The target is the divalent-cation tolerance protein CutA from unclassified Candidatus Omnitrophota.

Target sequence: MRFVCVFTTAPQLTFARKLAGLLIEKKLAACVTLIPSVESHYFWKGKKEKSREVQLIIKTTQKQFKKIERFFKKNHPYEVPELIGLPVLSASKNYSSWILSVLSDD

Starting nanobody: EVQLVESGGGLVQAGGSLRLSCAASGSISSISAMGWYRQAPGKQRVVVASIRRSGTPRYSNSVKGRFTISRDNAKNTVYLQMNSLKPEDTAVYYCWLILGRHKFYWGQGTQVTVSS

Predicted complex (target, then binder):
């Protein structure tokens, strides 16, 4: 079983909490960690911009990635949200077992 | 700079209706989404409703079927029609919008009080 950390951002903590709650309820994630104040720097239509956001780190399995993408299309406040999956190189035995137990079914 | 001005709040008896409006002004390029938060006394702020540029609305479960969100893209204005109001709907209601990719703005809020 391959684990992944999925990254996305939200404009405010209220949105991040809503997404995190739904991801957990729908068993799309074992855990969602929120970092409540991050600053994103980017170009948008040729202009340099920055935005204060909330970073979500979604701990899940590779199997769930496509489901999360569909979930974001319906539930994410941004039209084109960040959706990046990073493979987990190593996870402790107990933590791995816990992830699998919470995602195995309903 | 973007300014958001809410209006339409007030005191209403349970079962009544209110219509909130929120006009955006200032340096407005492209509004990808608009919506409403509310914050009841002593509680966390929660999303009530949102509407994307396409006109697709979304609602929290607590207001679905009772509230209707709409937007007027020509006026950069969002509306919230609140029907069948309950005392638990008492809160400060904040308008918000997203410009372009990630720019988030919100207003000063308008008080809605629903008496039993």
């Amino acid at each position: 079983m391959r684990f992944v950390c999925v990254f996305t951002t939200a404009p405010q903590l209220t949105f991040a909490r809503k997404l995190a709650g739904l991801l957990i309820e729908k068993k799309l994630a074992a855990c969602v960690t929120l970092i409540p104040s991050v600053e994103s720097h980017y170009f948008w239509k040729g202009k340099k911009e920055k935005s204060r956001e909330v970073q979500l780190i979604i701990k899940t399995t590779q199997k769930q990635f496509k489901k999360i993408e569909r979930f974001f299309k319906k539930n994410h406040p941004y039209e084109v949200p960040e959706l990046i999956g990073l493979p987990v190189l190593s996870a402790s035995k107990n933590y791995s077992s816990w992830i699998l137990s919470v995602l195995s079914d309903d | 700079e973007v300014q958001l001005v809410e209006s339409g709040g007030g005191l209403v008896q349970a079962g009544g209706s209110l219509r909130l409006s929120c006009a955006a002004s200032g340096s407005i390029s492209s509004i990808s989404a608009m919506g409403w938060y509310r914050q009841a006394p002593g509680k966390q702020r929660v999303v009530v409703a949102s509407i994307r540029r396409s006109g697709t609305p979304r609602y929290s479960n607590s207001v679905k079927g009772r509230f209707t969100i709409s937007r007027d893209n020509a006026k950069n204005t969002v509306y919230l029609q609140m029907n069948s109001l309950k005392p638990e709907d008492t809160a400060v209601y904040y308008c918000w919008l997203i410009l372009g990719r990630h720019k988030f703005y919100w207003g000063q809020g308008t008080q809605v009080t629903v008496s039993s």

All structures and effects on binding here are computed by a prediction model, not measured.

The first step is K103H in the nanobody's CDR3 (numbering runs sequentially along each chain). The lysine rests against the target's E49 and hydrogen-bonds to the backbone of its K50. The variant is predicted to bind worse. The model cannot place it reliably, but a shorter, mostly neutral histidine may be a poor partner for the acidic E49.

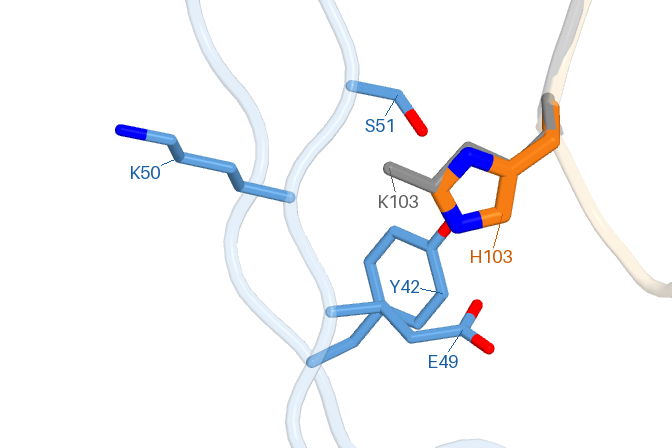
K103H, with the old side chain in gray, the new one in orange, and target residues Y42, E49, K50 and S51 in blue. Dashes in these pictures mark polar contacts in a single prediction; the description keeps to bonds found in a majority of the models.

Next, I98Y changes a CDR3 isoleucine that nestles against the target's P77 and Y78. By the model, binding becomes far less likely. No trustworthy complex emerges, so it is only a guess that tyrosine is too bulky here.

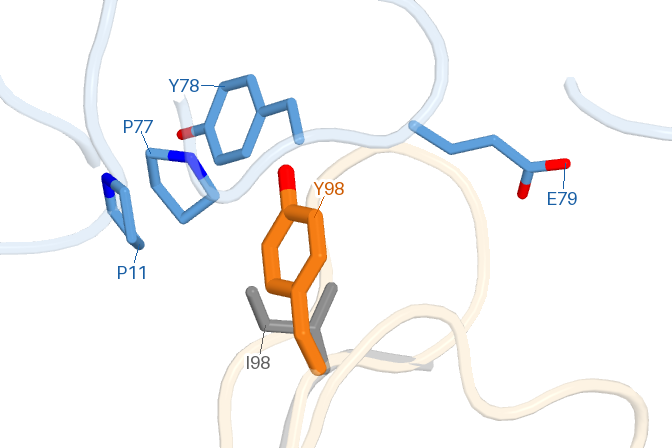
I98Y beside target residues P11, P77, Y78 and E79.

F104Y adds a hydroxyl to the CDR3 ring that lies against the target's P11, Q12 and F15. The substitution is predicted to be harmful. Its contacts are uncertain, though burying a polar group in this largely nonpolar patch could be costly.

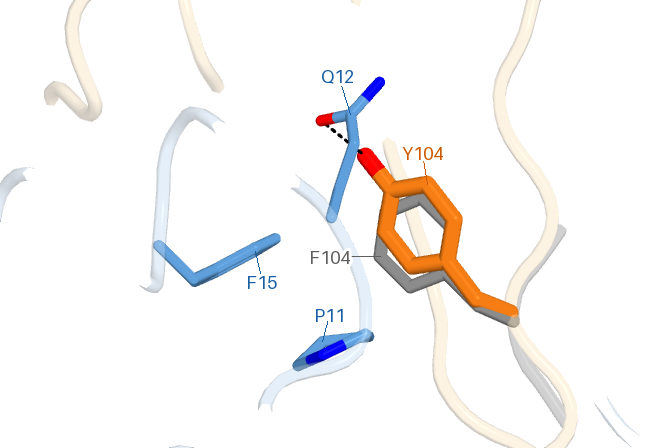
F104Y with the target's P11, Q12 and F15.

G100F puts a large ring on a CDR3 glycine that only grazes the target's W44. Predicted binding is worse, and the model settles on no clear arrangement. The loop may lack room for phenylalanine.

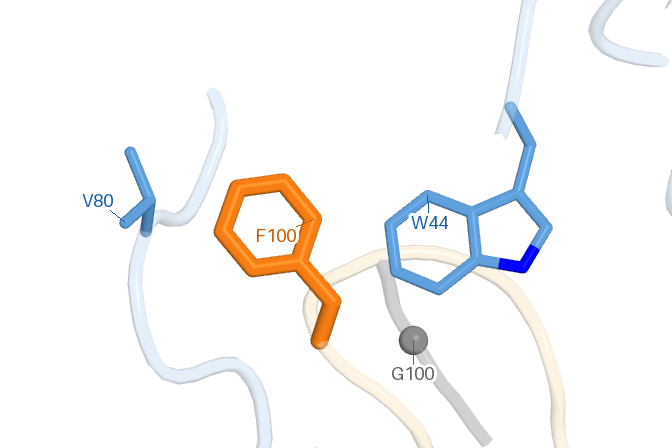
G100F near target residues W44 and V80.

S32R/R58N/K103D alters all three binding loops. S32 in CDR1 touches the target's E79, R58 in CDR2 leans on the target's K74 and bonds to its backbone, and K103 meets the target's E49 and K50. The combination is predicted to bind far worse. Aspartate might repel E49, but without a dependable structure or separate tests, no one substitution can be blamed.

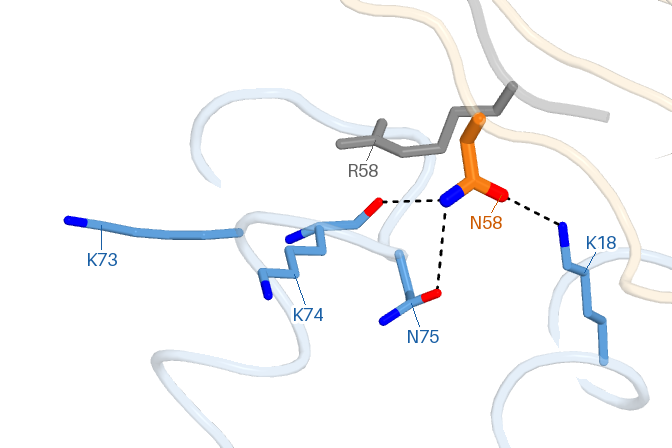
R58N among target residues K18, K73, K74 and N75.

Still working from the starting design, R101P replaces a CDR3 arginine that lies against the target's W44. This is predicted to be helpful, and the variant becomes the current lead. Proline contacts both Y42 and W44 on the target. Next door, the binder's H102 gains a backbone hydrogen bond to target S51, and its K103 now forms a salt bridge with target E49. Proline's ring suits aromatic surfaces, and its rigidity may hold these neighbours in position.

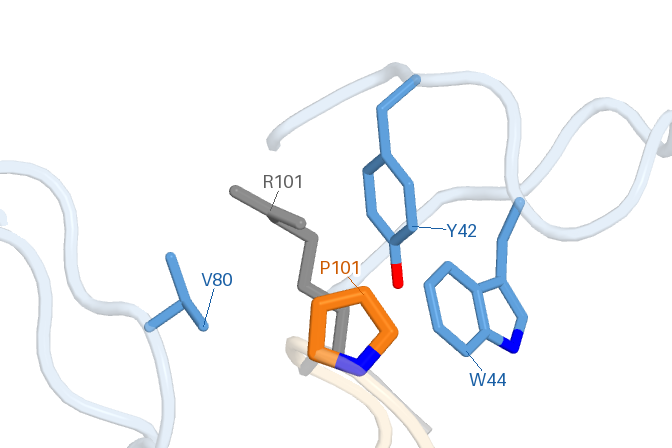
R101P with target residues Y42, W44 and V80.

G100F/P101L/F104H changes that proline, the glycine near the target's W44, and the phenylalanine on the target's P11, Q12 and F15. The model finds this far less likely to bind than the current lead, and its placement is unreliable. G100F was already unfavorable alone, though the other two substitutions may add to the damage.

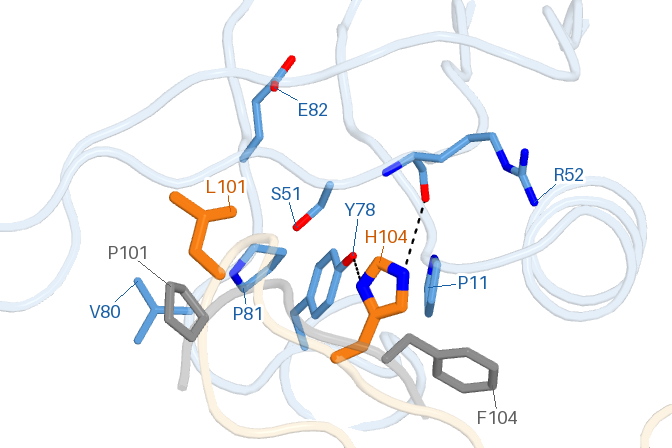
F104H and P101L, with target residues including P11, S51, Y78 and V80.

S29Q/A33M/P101M swaps the proline along with two CDR1 residues: S29, which brushes the target's K45, and A33, which brushes its P77. Binding is predicted to be much worse. All three side chains grow, but there are no reliable contacts to explain the result.

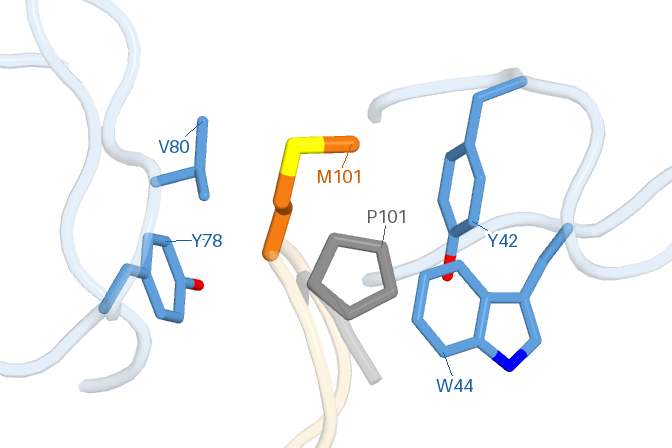
P101M beside the target's Y42, W44, Y78 and V80.

The next step, H102K, concerns a CDR3 histidine that sits against the target's Y42, E53 and Y78 while its backbone bonds to target S51. The variant is predicted to bind far better and becomes the current lead, with R101P retained. Lysine keeps those contacts and adds a salt bridge to E53. It probably suits the site twice over, offering a hydrocarbon stem to the tyrosines and a full positive charge to the glutamate.

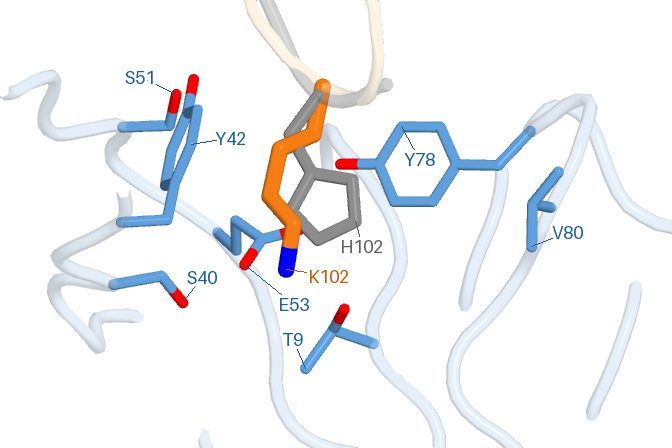
H102K among target residues including Y42, S51, E53 and Y78.

In the binder's CDR2, R52K replaces an arginine that hydrogen-bonds to the target backbone at K73 and H76. The swap is predicted to be harmless but no improvement, so it is not kept. Lysine bonds to the target backbone at H76 and Y78 and touches P77, suggesting that either long, positive side chain can find partners here.

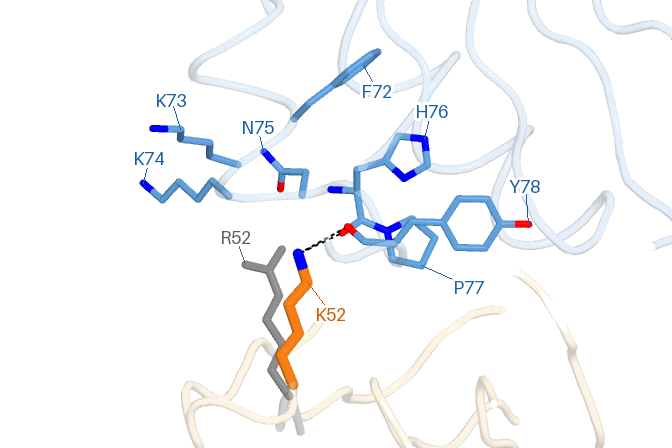
R52K alongside the target stretch from F72 to Y78.

K103E reverses the charge of the lysine that pairs with the target's E49 and bonds to its K50 backbone. The model expects worse binding. Glutamate makes only glancing contact with the target's Y42 and S51, and the binder's K102 loses its backbone bond to S51 while gaining a hydrogen bond to target T9. Losing the lysine's links probably loosens this part of CDR3.

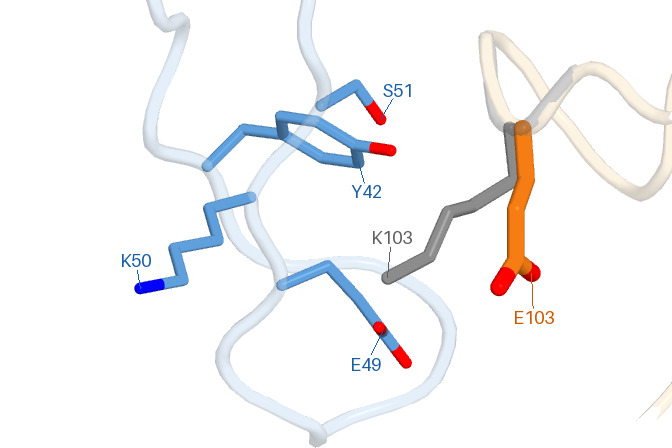
K103E with target residues Y42, E49, K50 and S51.

F104M trades the ring on the target's P11, Q12 and F15 for a flexible nonpolar chain. It is predicted to be harmful. Methionine reaches the same residues, but the salt bridge from binder K103 to target E49 disappears. A flat, rigid ring may brace the loop better.

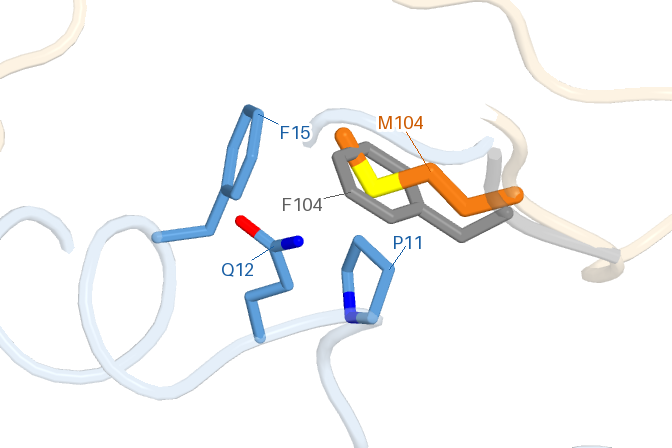
F104M beside the target's P11, Q12 and F15.

I98T/G100A/K103R changes the isoleucine on the target's P77 and Y78, the glycine near its W44, and the lysine linked to its E49 and K50. By the model, this design is less likely to bind. Threonine keeps the isoleucine's partners and bonds to the P77 backbone, alanine meets W44, and hydrogen bonds appear elsewhere. Arginine, however, loses the lysine's salt bridge and backbone bond. That loss may outweigh the gains, although this step does not isolate it.

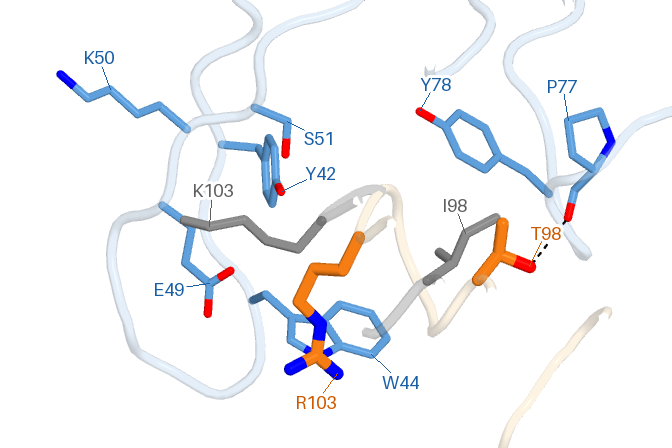
K103R and I98T, with target residues including E49, K50, P77 and Y78.

F104G removes the side chain that covers the target's P11, Q12 and F15. The variant is predicted to bind worse. Glycine has no lasting contact with the target, and a new contact between binder Y37 and target Q12 apparently cannot replace the ring.

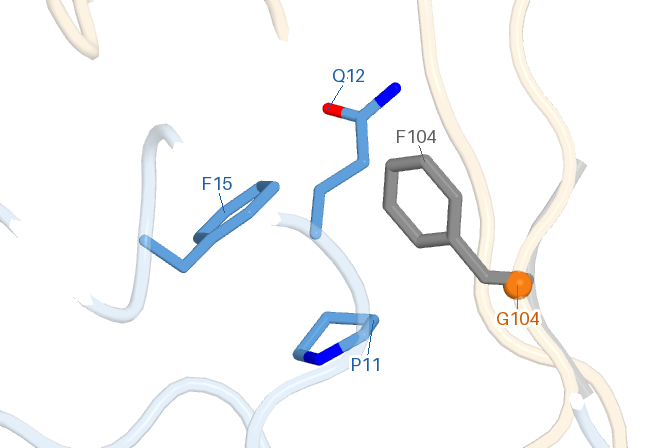
F104G with target residues P11, Q12 and F15.

K103D puts a short acid in place of the lysine that engages the target's E49 and K50. The model rates this as very harmful. Aspartate sits close to the equally negative E49, and the binder's K102 loses its backbone bond to target S51. Repulsion on top of the lost salt bridge may explain why it fares worse than glutamate.

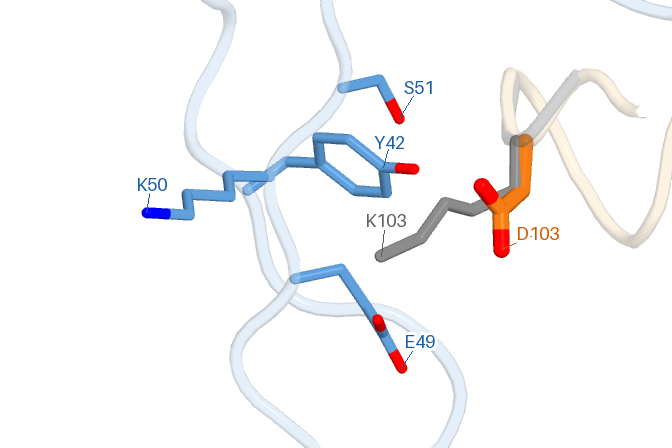
K103D near the target's Y42, E49, K50 and S51.

R53H/P101L/K103S replaces the CDR2 arginine that forms a salt bridge with the target's E79, the proline on its Y42 and W44, and the lysine paired with its E49. Predicted binding is worse. Leucine keeps the aromatic contacts and reaches target V80, serine bonds to Y42, and histidine hardly meets E79, around which other contacts rearrange. The two missing salt bridges are a plausible cause, though the effects cannot be separated.

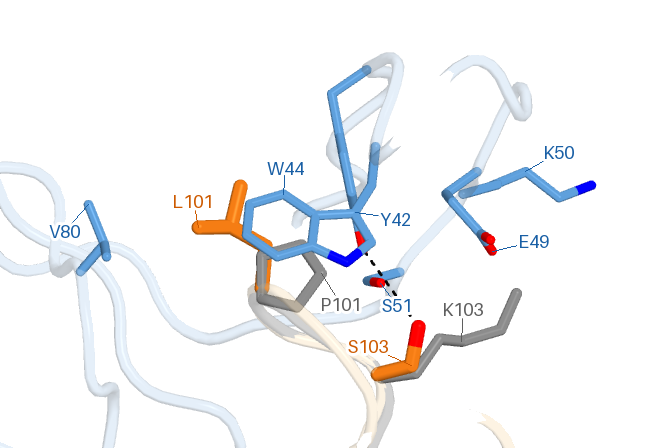
P101L and K103S, with target residues including Y42, W44, E49 and V80.

S30D/S54D/R58N changes a CDR1 serine that skims the target's K45, a CDR2 serine with no consistent partner, and the arginine on the target's K74. This design is predicted to bind better and becomes the current lead. D30 settles against the target's W44 and K45, where the lysine's charge may welcome an acid, while D54 stays unengaged. N58 keeps the K74 backbone bond and adds hydrogen bonds to the target's K18 and N75. Elsewhere, the binder's Q44, V47 and R52 gain contacts with the target's R17, T14 and F72, respectively. The credit belongs to the three substitutions as a set.

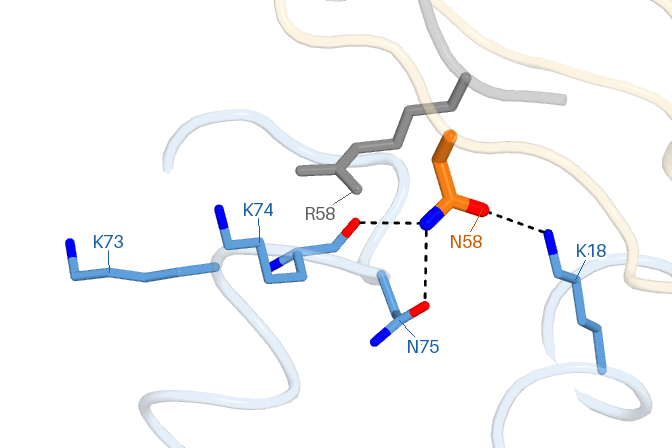
R58N with the target's K18, K73, K74 and N75.

K102G strips away the lysine that lies against the target's Y42 and Y78, pairs with its E53, and bonds to its T9 and S51. By the model, binding is far less likely. Glycine makes only a backbone bond to Y78. The binder's P101 gains a backbone bond to Y42, but its K103 lets go of target K50. The lysine at 102 appears to anchor the loop.

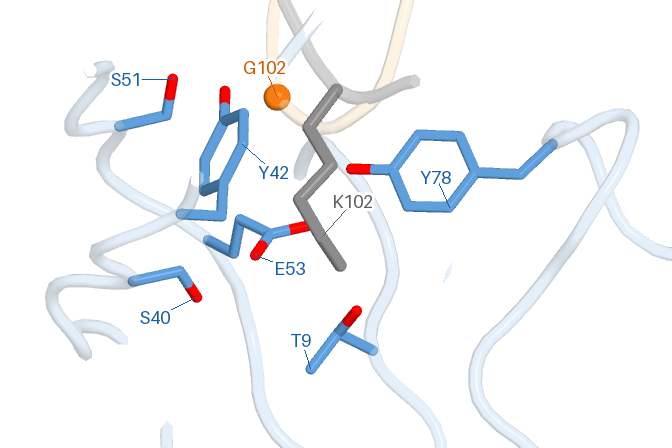
K102G among target residues including T9, Y42, E53 and Y78.

The best design overall carries S30D/S54D/R58N/R101P/H102K and is predicted to bind far better than the starting nanobody, with a confidently modelled interface.

Final sequence: EVQLVESGGGLVQAGGSLRLSCAASGSISDISAMGWYRQAPGKQRVVVASIRRDGTPNYSNSVKGRFTISRDNAKNTVYLQMNSLKPEDTAVYYCWLILGPKKFYWGQGTQVTVSS

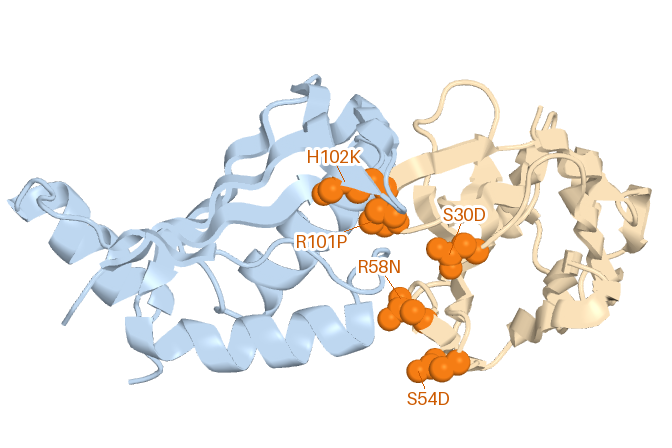
The whole final complex, with the target in pale blue, the binder in pale orange, and side chains that differ from the start as orange spheres.

Against CutA, the predictions favor a CDR3 that combines well-placed positive charges with closely fitting nonpolar groups. Lysine at binder position 102 reaches along the target's Y42 and Y78 to its E53, and lysine at 103 pairs with its E49. Around them, the model prefers proline at 101 against the target's Y42 and W44, isoleucine at 98 against its P77 and Y78, and phenylalanine at 104 against its P11, Q12 and F15.

Outside CDR3, the favored design relies largely on polar groups: arginine at 52 to bond with the target backbone, with lysine doing about as well, and arginine at 53 facing the target's E79. The binder's D30, D54 and N58 are supported only as a group. The predictions argue against an acid at 103, especially aspartate, against losing the side chain at 102, against large rings at 98 or 100, and against making 104 more polar, more flexible or smaller.